The binder covers a surface formed by one side of a helix and a short neighbouring stretch of strand and loop, where charged and polar side chains mix with hydrophobic ones. The target is a bacterial DUF4160 domain-containing protein, and the binder is an antibody Fv.

Target sequence: MPKYSFLKYGIEIRPNEHNHKGQMAHIHIYIHGEEVGSMFLNGELRDGKLKSKDMKIVRQYVLENADEFQALWNEYQNSAY

Starting heavy and light variable domains: VH: QVQLQQSGTELVMPGASVKMSCKASGYTSTRYAMHWVKQRPGQGLEWIGSIYVGSGSTSHNEKFKGKATLTVDESSSTAYMQLSSLTSEDSAVYFCSRSKIPLGPMYYWGQGTSVTVSS VL: DIVLTQSPAILSVSPGERVSFSCRASQNSDLPAHWYQQRTNESPRLIIKYAELLESGIPSRFSGSGSGTDFTLSINSVESEDIADYYCQQSYDDTLTFGGGTKLELK

The predicted pose of the binder on its target:
Amino acid sequence: MPKYSFLKYGIEIRPNEHNHKGQMAHIHIYIHGEEVGSMFLNGELRDGKLKSKDMKIVRQYVLENADEFQALWNEYQNSAY
Amino acid sequence: QVQLQQSGTELVMPGASVKMSCKASGYTSTRYAMHWVKQRPGQGLEWIGSIYVGSGSTSHNEKFKGKATLTVDESSSTAYMQLSSLTSEDSAVYFCSRSKIPLGPMYYWGQGTSVTVSS
Amino acid sequence: DIVLTQSPAILSVSPGERVSFSCRASQNSDLPAHWYQQRTNESPRLIIKYAELLESGIPSRFSGSGSGTDFTLSINSVESEDIADYYCQQSYDDTLTFGGGTKLELK
Repeated sequence: MPKYSFLKYGIEIRPNEHNHKGQMAHIHIYIHGEEVGSMFLNGELRDGKLKSKDMKIVRQYVLENADEFQALWNEYQNSAY
Repeated sequence: QVQLQQSGTELVMPGASVKMSCKASGYTSTRYAMHWVKQRPGQGLEWIGSIYVGSGSTSHNEKFKGKATLTVDESSSTAYMQLSSLTSEDSAVYFCSRSKIPLGPMYYWGQGTSVTVSS
Repeated sequence: DIVLTQSPAILSVSPGERVSFSCRASQNSDLPAHWYQQRTNESPRLIIKYAELLESGIPSRFSGSGSGTDFTLSINSVESEDIADYYCQQSYDDTLTFGGGTKLELK
């Protein structure tokens, strides 16, 4: 389940992406509860596709919270085994 | 926690210029925007312009182009706004505010600087 | 540029009543509006961000909704400390715009 929700959007940082150890930090995006893609913390879409207006809103939210998401990502990477 | 401390009250003559300051403390980000907002007595908030720390670029409300000049001294974490060719229309309280990213919500507000242009 | 029209200009209510503030944009910026409260002789403060998210420290009686060009701020049960002016704000391209404000007062 997404840990961060607003409007129709959900944002999730997955704790168990250890098979991708060394990956750049990213979050997973949900719209109306359905996963639609993932985004790097610099606001670049990692995979999936979003409509232009959804991209605008999600990117702004991710950039605004990037430090918190990075800290959470680092915590999860350090505890993955 | 971010705090914005603005410079004190200005009483100035028509035709003069005034330069006010907004000093930030407690911030940790190298990327943010400082905004300036005008409020005449009994009236609403009016965005003047913004300066984007990092790039140094500015954006202005068209109404204030040529009136307001925005600068920042990153070494002292202080933003400045200069208003030129003052008239009675410029008598107002001027707020600085800060968003965490360009065009984001304005999370932090200074206490305001009162400018009175007397004839 | 966009124009944000807030209505009504003044809301007069009794304590405990539900009240709603309207903000309408002249065109769709694809970005949600934000809401600020300003009490007399104070600086504005952020109360609602991204149309519906309550800012930290703001009482839960405040809520927001809307999308596109129509945004609403609501107070479920007005308290005397809520007497203030309320402004919506939106970004469009590289500019920011405030609505004209709505004054909340007690009857």

All structures and effects described here come from computation and not from experiment. Numbering is sequential along each chain. Binder residues are labelled heavy or light, and each variant is made from, and compared with, the best design so far, called the parent.

At the start, the third heavy loop meets Q60, L63 and E64 of the target helix. The first light loop lies against target K53, K56 and I57, and the second reaches target F6 and L7 as well as the helix.

The replacement light P32->V is predicted to make the antibody bind the target worse. In the parent, this proline of the first light loop rests against target I57, whereas the variant has no reliable placement on the target. Valine is similarly small and nonpolar, so the loss may reflect the proline ring's shape or its restraint of the backbone.

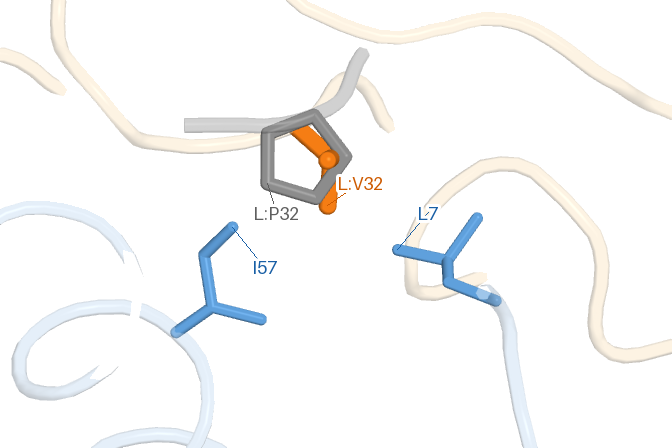
Light P32->V is shown near target L7 and I57, with the old side chain in gray, the new one in orange and target residues in blue. Throughout, dashed lines are the polar contacts of just the one model drawn; the description keeps to bonds found in a majority of the models.

Against the parent, light Y50->T likely loses on binding. The tyrosine, in the second light loop, spans target F6, Q60, Y61 and E64 and hydrogen bonds to E64. With threonine, the modelled complex is uncertain. Threonine keeps a hydroxyl but lacks the ring, and is probably too short to bridge the target's strand and helix.

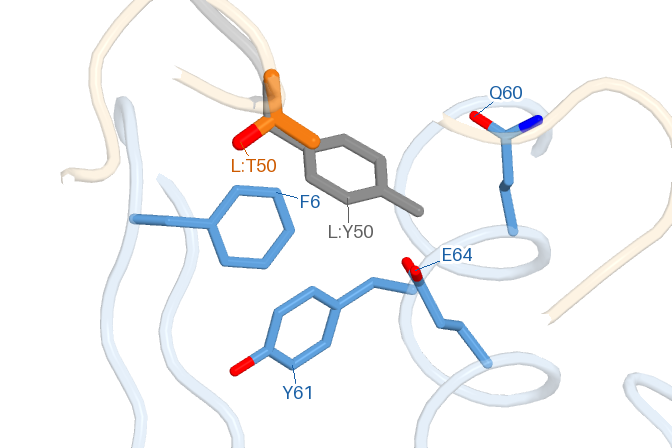
Light Y50->T is laid onto the parent's pose beside target F6, Q60, Y61 and E64.

With heavy P105->N, the binder is expected to hold the target more firmly. The proline, in the third heavy loop, only leans on target E64, while asparagine hydrogen bonds to it through both backbone and side chain. Proline has no backbone NH to donate, so the new donors facing a carboxylate plausibly explain the gain. Elsewhere, light L53 gains contact with target Y61, heavy K100 loses its contact with E64, and light S29 and L31 release target K56. This variant becomes the parent.

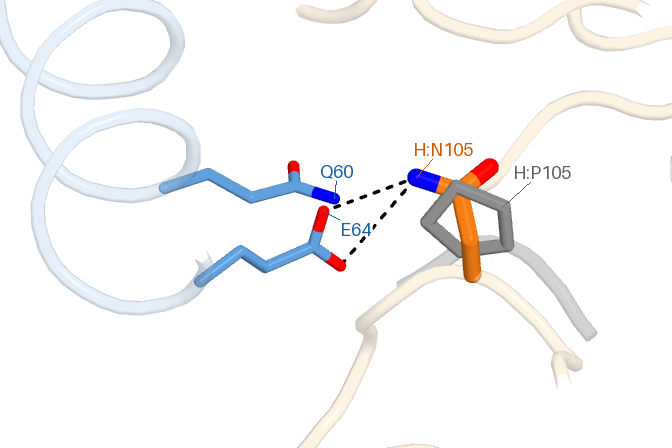
Heavy P105->N is shown with target Q60 and E64.

The adjacent replacement heavy G104->L brings a large predicted impairment of binding. The glycine only grazes target Q60 and E64, yet with leucine no dependable binding geometry emerges. The loop may have no room for a side chain here, or may need a backbone conformation that glycine adopts most easily.

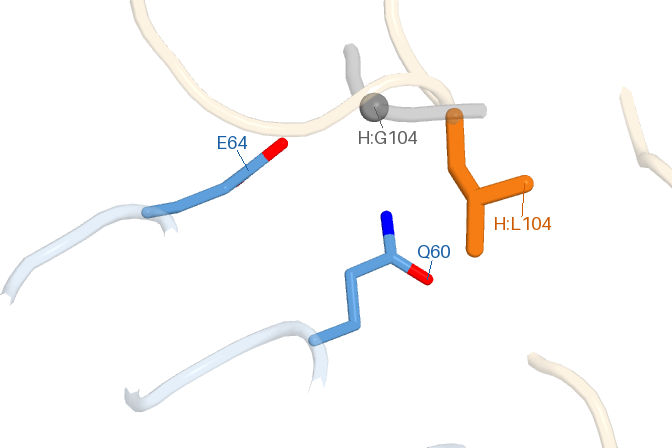
Heavy G104->L is laid onto the parent's pose near target Q60 and E64.

Together, heavy Y52->S, heavy V53->T and light Y92->F make the antibody bind better in the prediction. None of these positions, in the second heavy and third light loops, touches the target consistently before or after. Heavy N105 gains a hydrogen bond to target Q60, which suggests an indirect adjustment of the loops, but no single replacement can be credited. All three are carried forward.

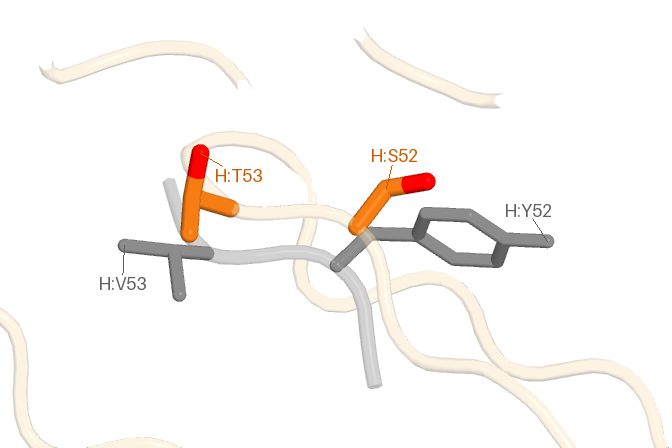
Heavy Y52->S and V53->T are shown, with no target residue close enough to be drawn.

The combination of heavy L103->I, heavy G104->R and light E52->Y likely loses to the parent by a wide margin. In the parent, heavy L103 and G104 brush the helix near target Q60, while light E52 lies against target F6 and hydrogen bonds to the backbone of L7. The variant cannot be positioned with confidence. Losing the glycine may be enough, as it is with leucine, although the other replacements could contribute.

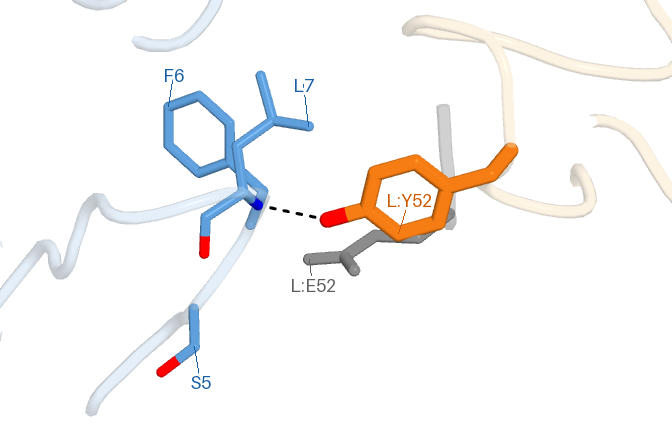
Light E52->Y is shown beside target S5, F6 and L7.

With light D93->L, the binder is computed to hold the target far less firmly. The aspartate, in the third light loop, forms a salt bridge with target K56, and leucine makes only glancing contact with that lysine. Removal of the complementary charge is a plausible cause in this parent, though it may not account for the whole drop.

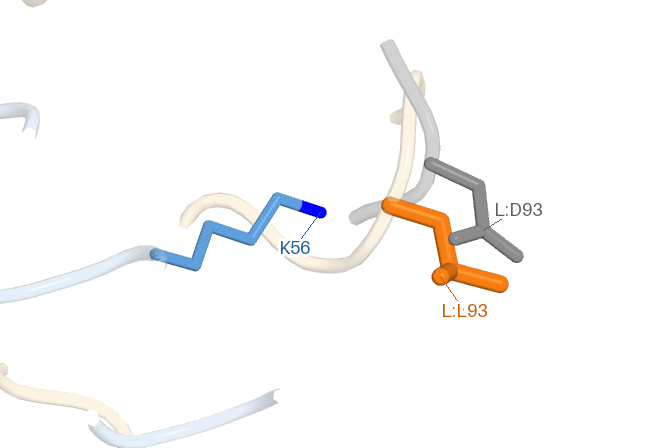
Light D93->L is shown with target K56.

When the binder is changed by heavy G104->D, light D30->Y and light L31->D, the predicted result is severe impairment. In the parent, the glycine skirts target Q60 and E64, light D30 grazes target I57, and light L31 sits against I57. The variant yields no trustworthy complex. It places carboxylates near both acidic E64 and hydrophobic I57, and again removes the glycine, but these possible causes cannot be separated.

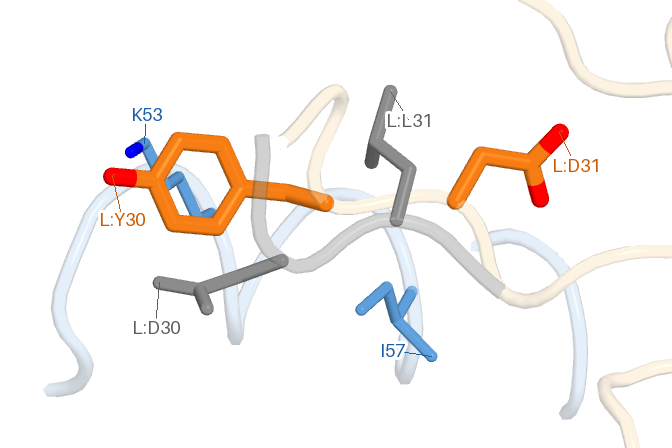
Light D30->Y and L31->D are laid onto the parent's pose near target K53 and I57.

Light T95->P is predicted to make the antibody bind better. Neither residue has a lasting contact with the target, but their neighbours in the third light loop become engaged: light S91 gains hydrogen bonding to target Q60, and light F92 settles against I57 and Q60. Heavy N105 gives up its bond to Q60. Proline may hold the light loop in a shape that suits the helix. This variant is the new parent.

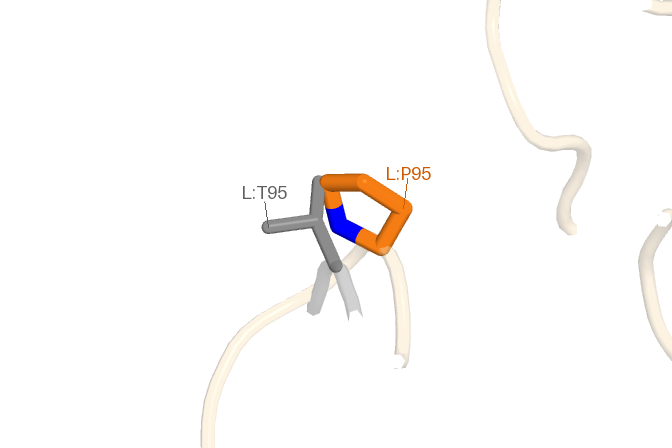
Light T95->P is shown, with no target residue near enough to appear.

Against this parent, light S29->L, L31->W and S91->H together likely lose heavily on binding. Before the change, light S29 just reaches target K53, light L31 contacts I57, and light S91 hydrogen bonds to Q60 through backbone and side chain. Afterwards, the binder's placement is unresolved. Every replacement adds bulk near the helix, so crowding is a reasonable inference, with no one position singled out.

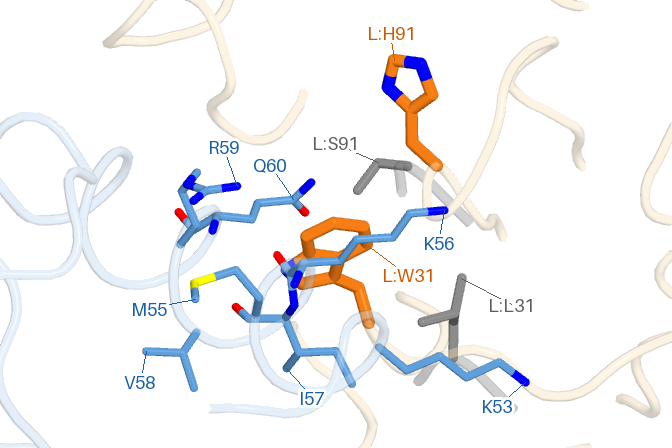
Light L31->W and S91->H are laid onto the parent's pose along the target helix, including K53, K56, I57 and Q60.

With light D93->L, now made in the parent carrying light P95, the binder is expected to hold the target about as firmly. The salt bridge to target K56 is lost again, but this time leucine lies against the lysine. That contact, or the added grip of light S91 and F92, may compensate. The value of the salt bridge thus appears to depend on the surrounding loop. The parent keeps its aspartate.

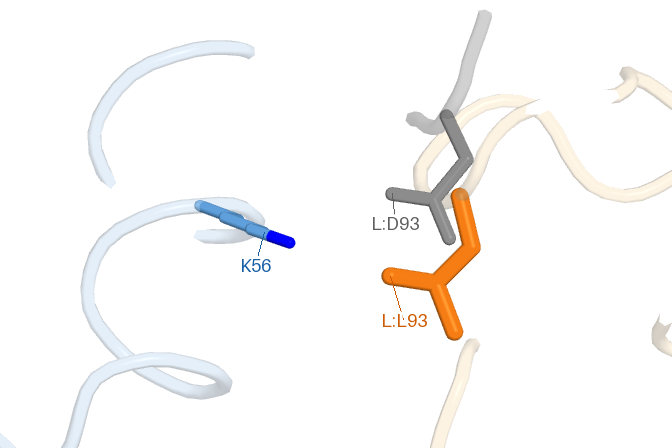
Light D93->L is shown beside target K56 in the design carrying light P95.

For light E52->L, the modelled consequence is impaired binding. Leucine preserves the contacts with target F6 and L7 but cannot make the glutamate's hydrogen bond to the L7 backbone. Heavy Y107 also loses its hold on target E64, and light L31 leaves I57, while light Y50 and F92 gain contacts with target E64 and K53, respectively. The backbone bond may therefore help align the wider interface.

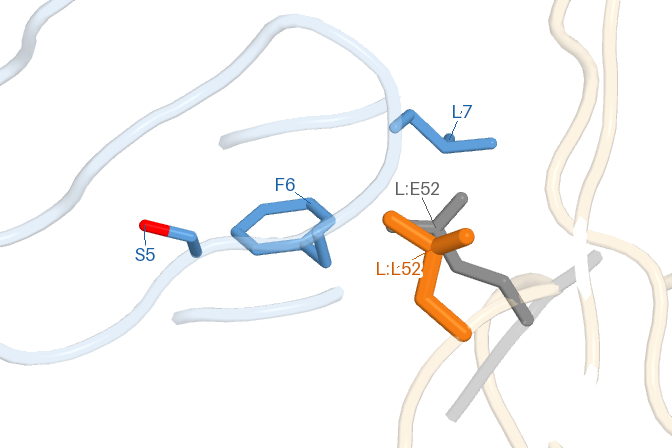
Light E52->L is shown with target S5, F6 and L7.

Heavy I101->V, heavy Y107->M and light F92->L together make no clear difference to predicted binding. The shorter heavy V101 keeps target L63 but not Q60 or E64, and heavy M107 lacks the tyrosine's packing and hydrogen bond with E64. Light L92 retains target I57 and trades Q60 for K53. Light L31 and P32 also lose contact with target I57 and L7, respectively, and light Y50 loses a bond to the Y61 backbone. The contacts do not explain why so many losses are tolerated. The parent is retained.

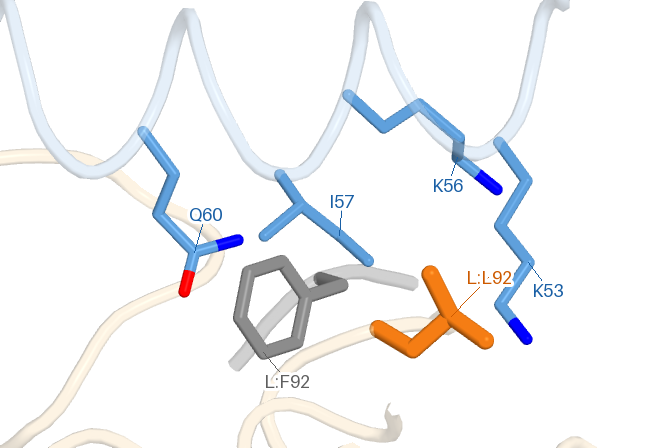
Light F92->L is shown among target K53, K56, I57 and Q60.

Against the parent, light S91->Y likely loses by a large margin. The serine hydrogen bonds to target Q60, whereas the tyrosine variant has no well-defined bound arrangement. A large ring probably does not fit where a short hydroxyl side chain meets the helix, which is consistent with the earlier variant containing histidine here.

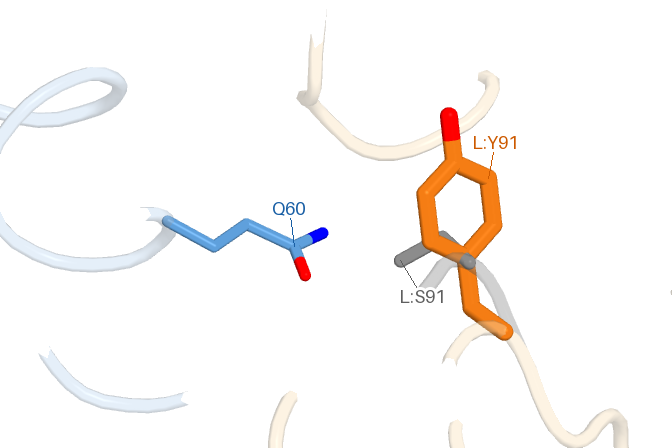
Light S91->Y is shown next to target Q60.

With light D30->M, the binder is predicted to hold the target much more weakly. The aspartate lies against target K53, and with methionine the complex is no longer modelled reliably. Although the parent shows no salt bridge here, a negative charge may suit this lysine-rich end of the helix, or the aspartate may support the shape of its loop.

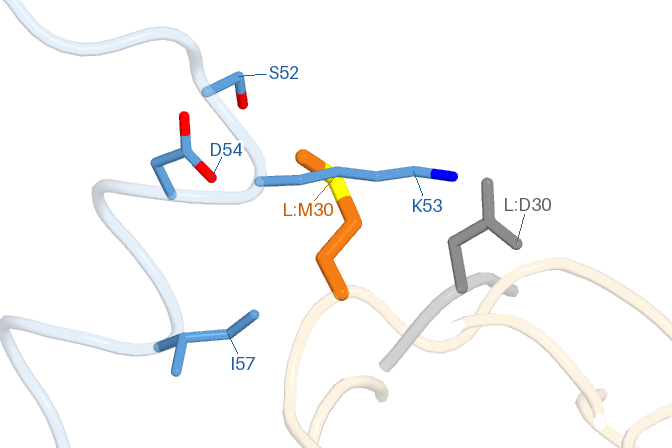
Light D30->M is laid onto the parent's pose near target S52, K53, D54 and I57.

The best design overall carries heavy Y52->S, V53->T and P105->N with light Y92->F and T95->P. It is predicted to bind far better than the starting antibody, and its interface is modelled with confidence.

Final sequences: VH: QVQLQQSGTELVMPGASVKMSCKASGYTSTRYAMHWVKQRPGQGLEWIGSISTGSGSTSHNEKFKGKATLTVDESSSTAYMQLSSLTSEDSAVYFCSRSKIPLGNMYYWGQGTSVTVSS VL: DIVLTQSPAILSVSPGERVSFSCRASQNSDLPAHWYQQRTNESPRLIIKYAELLESGIPSRFSGSGSGTDFTLSINSVESEDIADYYCQQSFDDPLTFGGGTKLELK

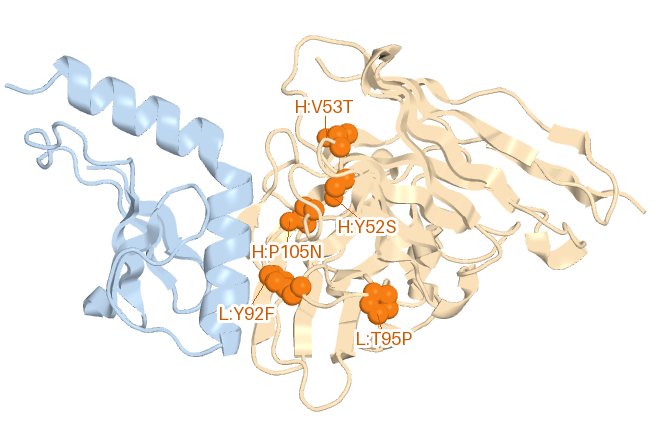
The whole final complex is shown with the target in pale blue, the binder in pale orange and the side chains that differ from the start as orange spheres.

For this target, the predictions favor hydrogen bonding to its Q60 and E64, flanked by nonpolar contact with its F6, L7, I57 and Y61. Heavy N105 supplies donors for E64, and a small polar residue at light 91 suits Q60. Light 50 is best as a tyrosine spanning strand and helix, and light 52 as an acceptor for the target L7 backbone. Light L31, P32 and F92 cover target I57. Near the target's lysines, aspartate is favored at light 30 and is the safer choice at light 93, where its benefit depends on context. Heavy I101 and Y107 also contact the helix but appear more tolerant, at least when changed together with light 92.

Loop shape seems to matter alongside direct contact, with glycine favored at heavy 104 and proline at light 32 and 95. The predictions argue against adding bulk at heavy 104 or light 91, shortening light Y50, or exchanging the acidic residues at light 30 and 52 for hydrophobic ones.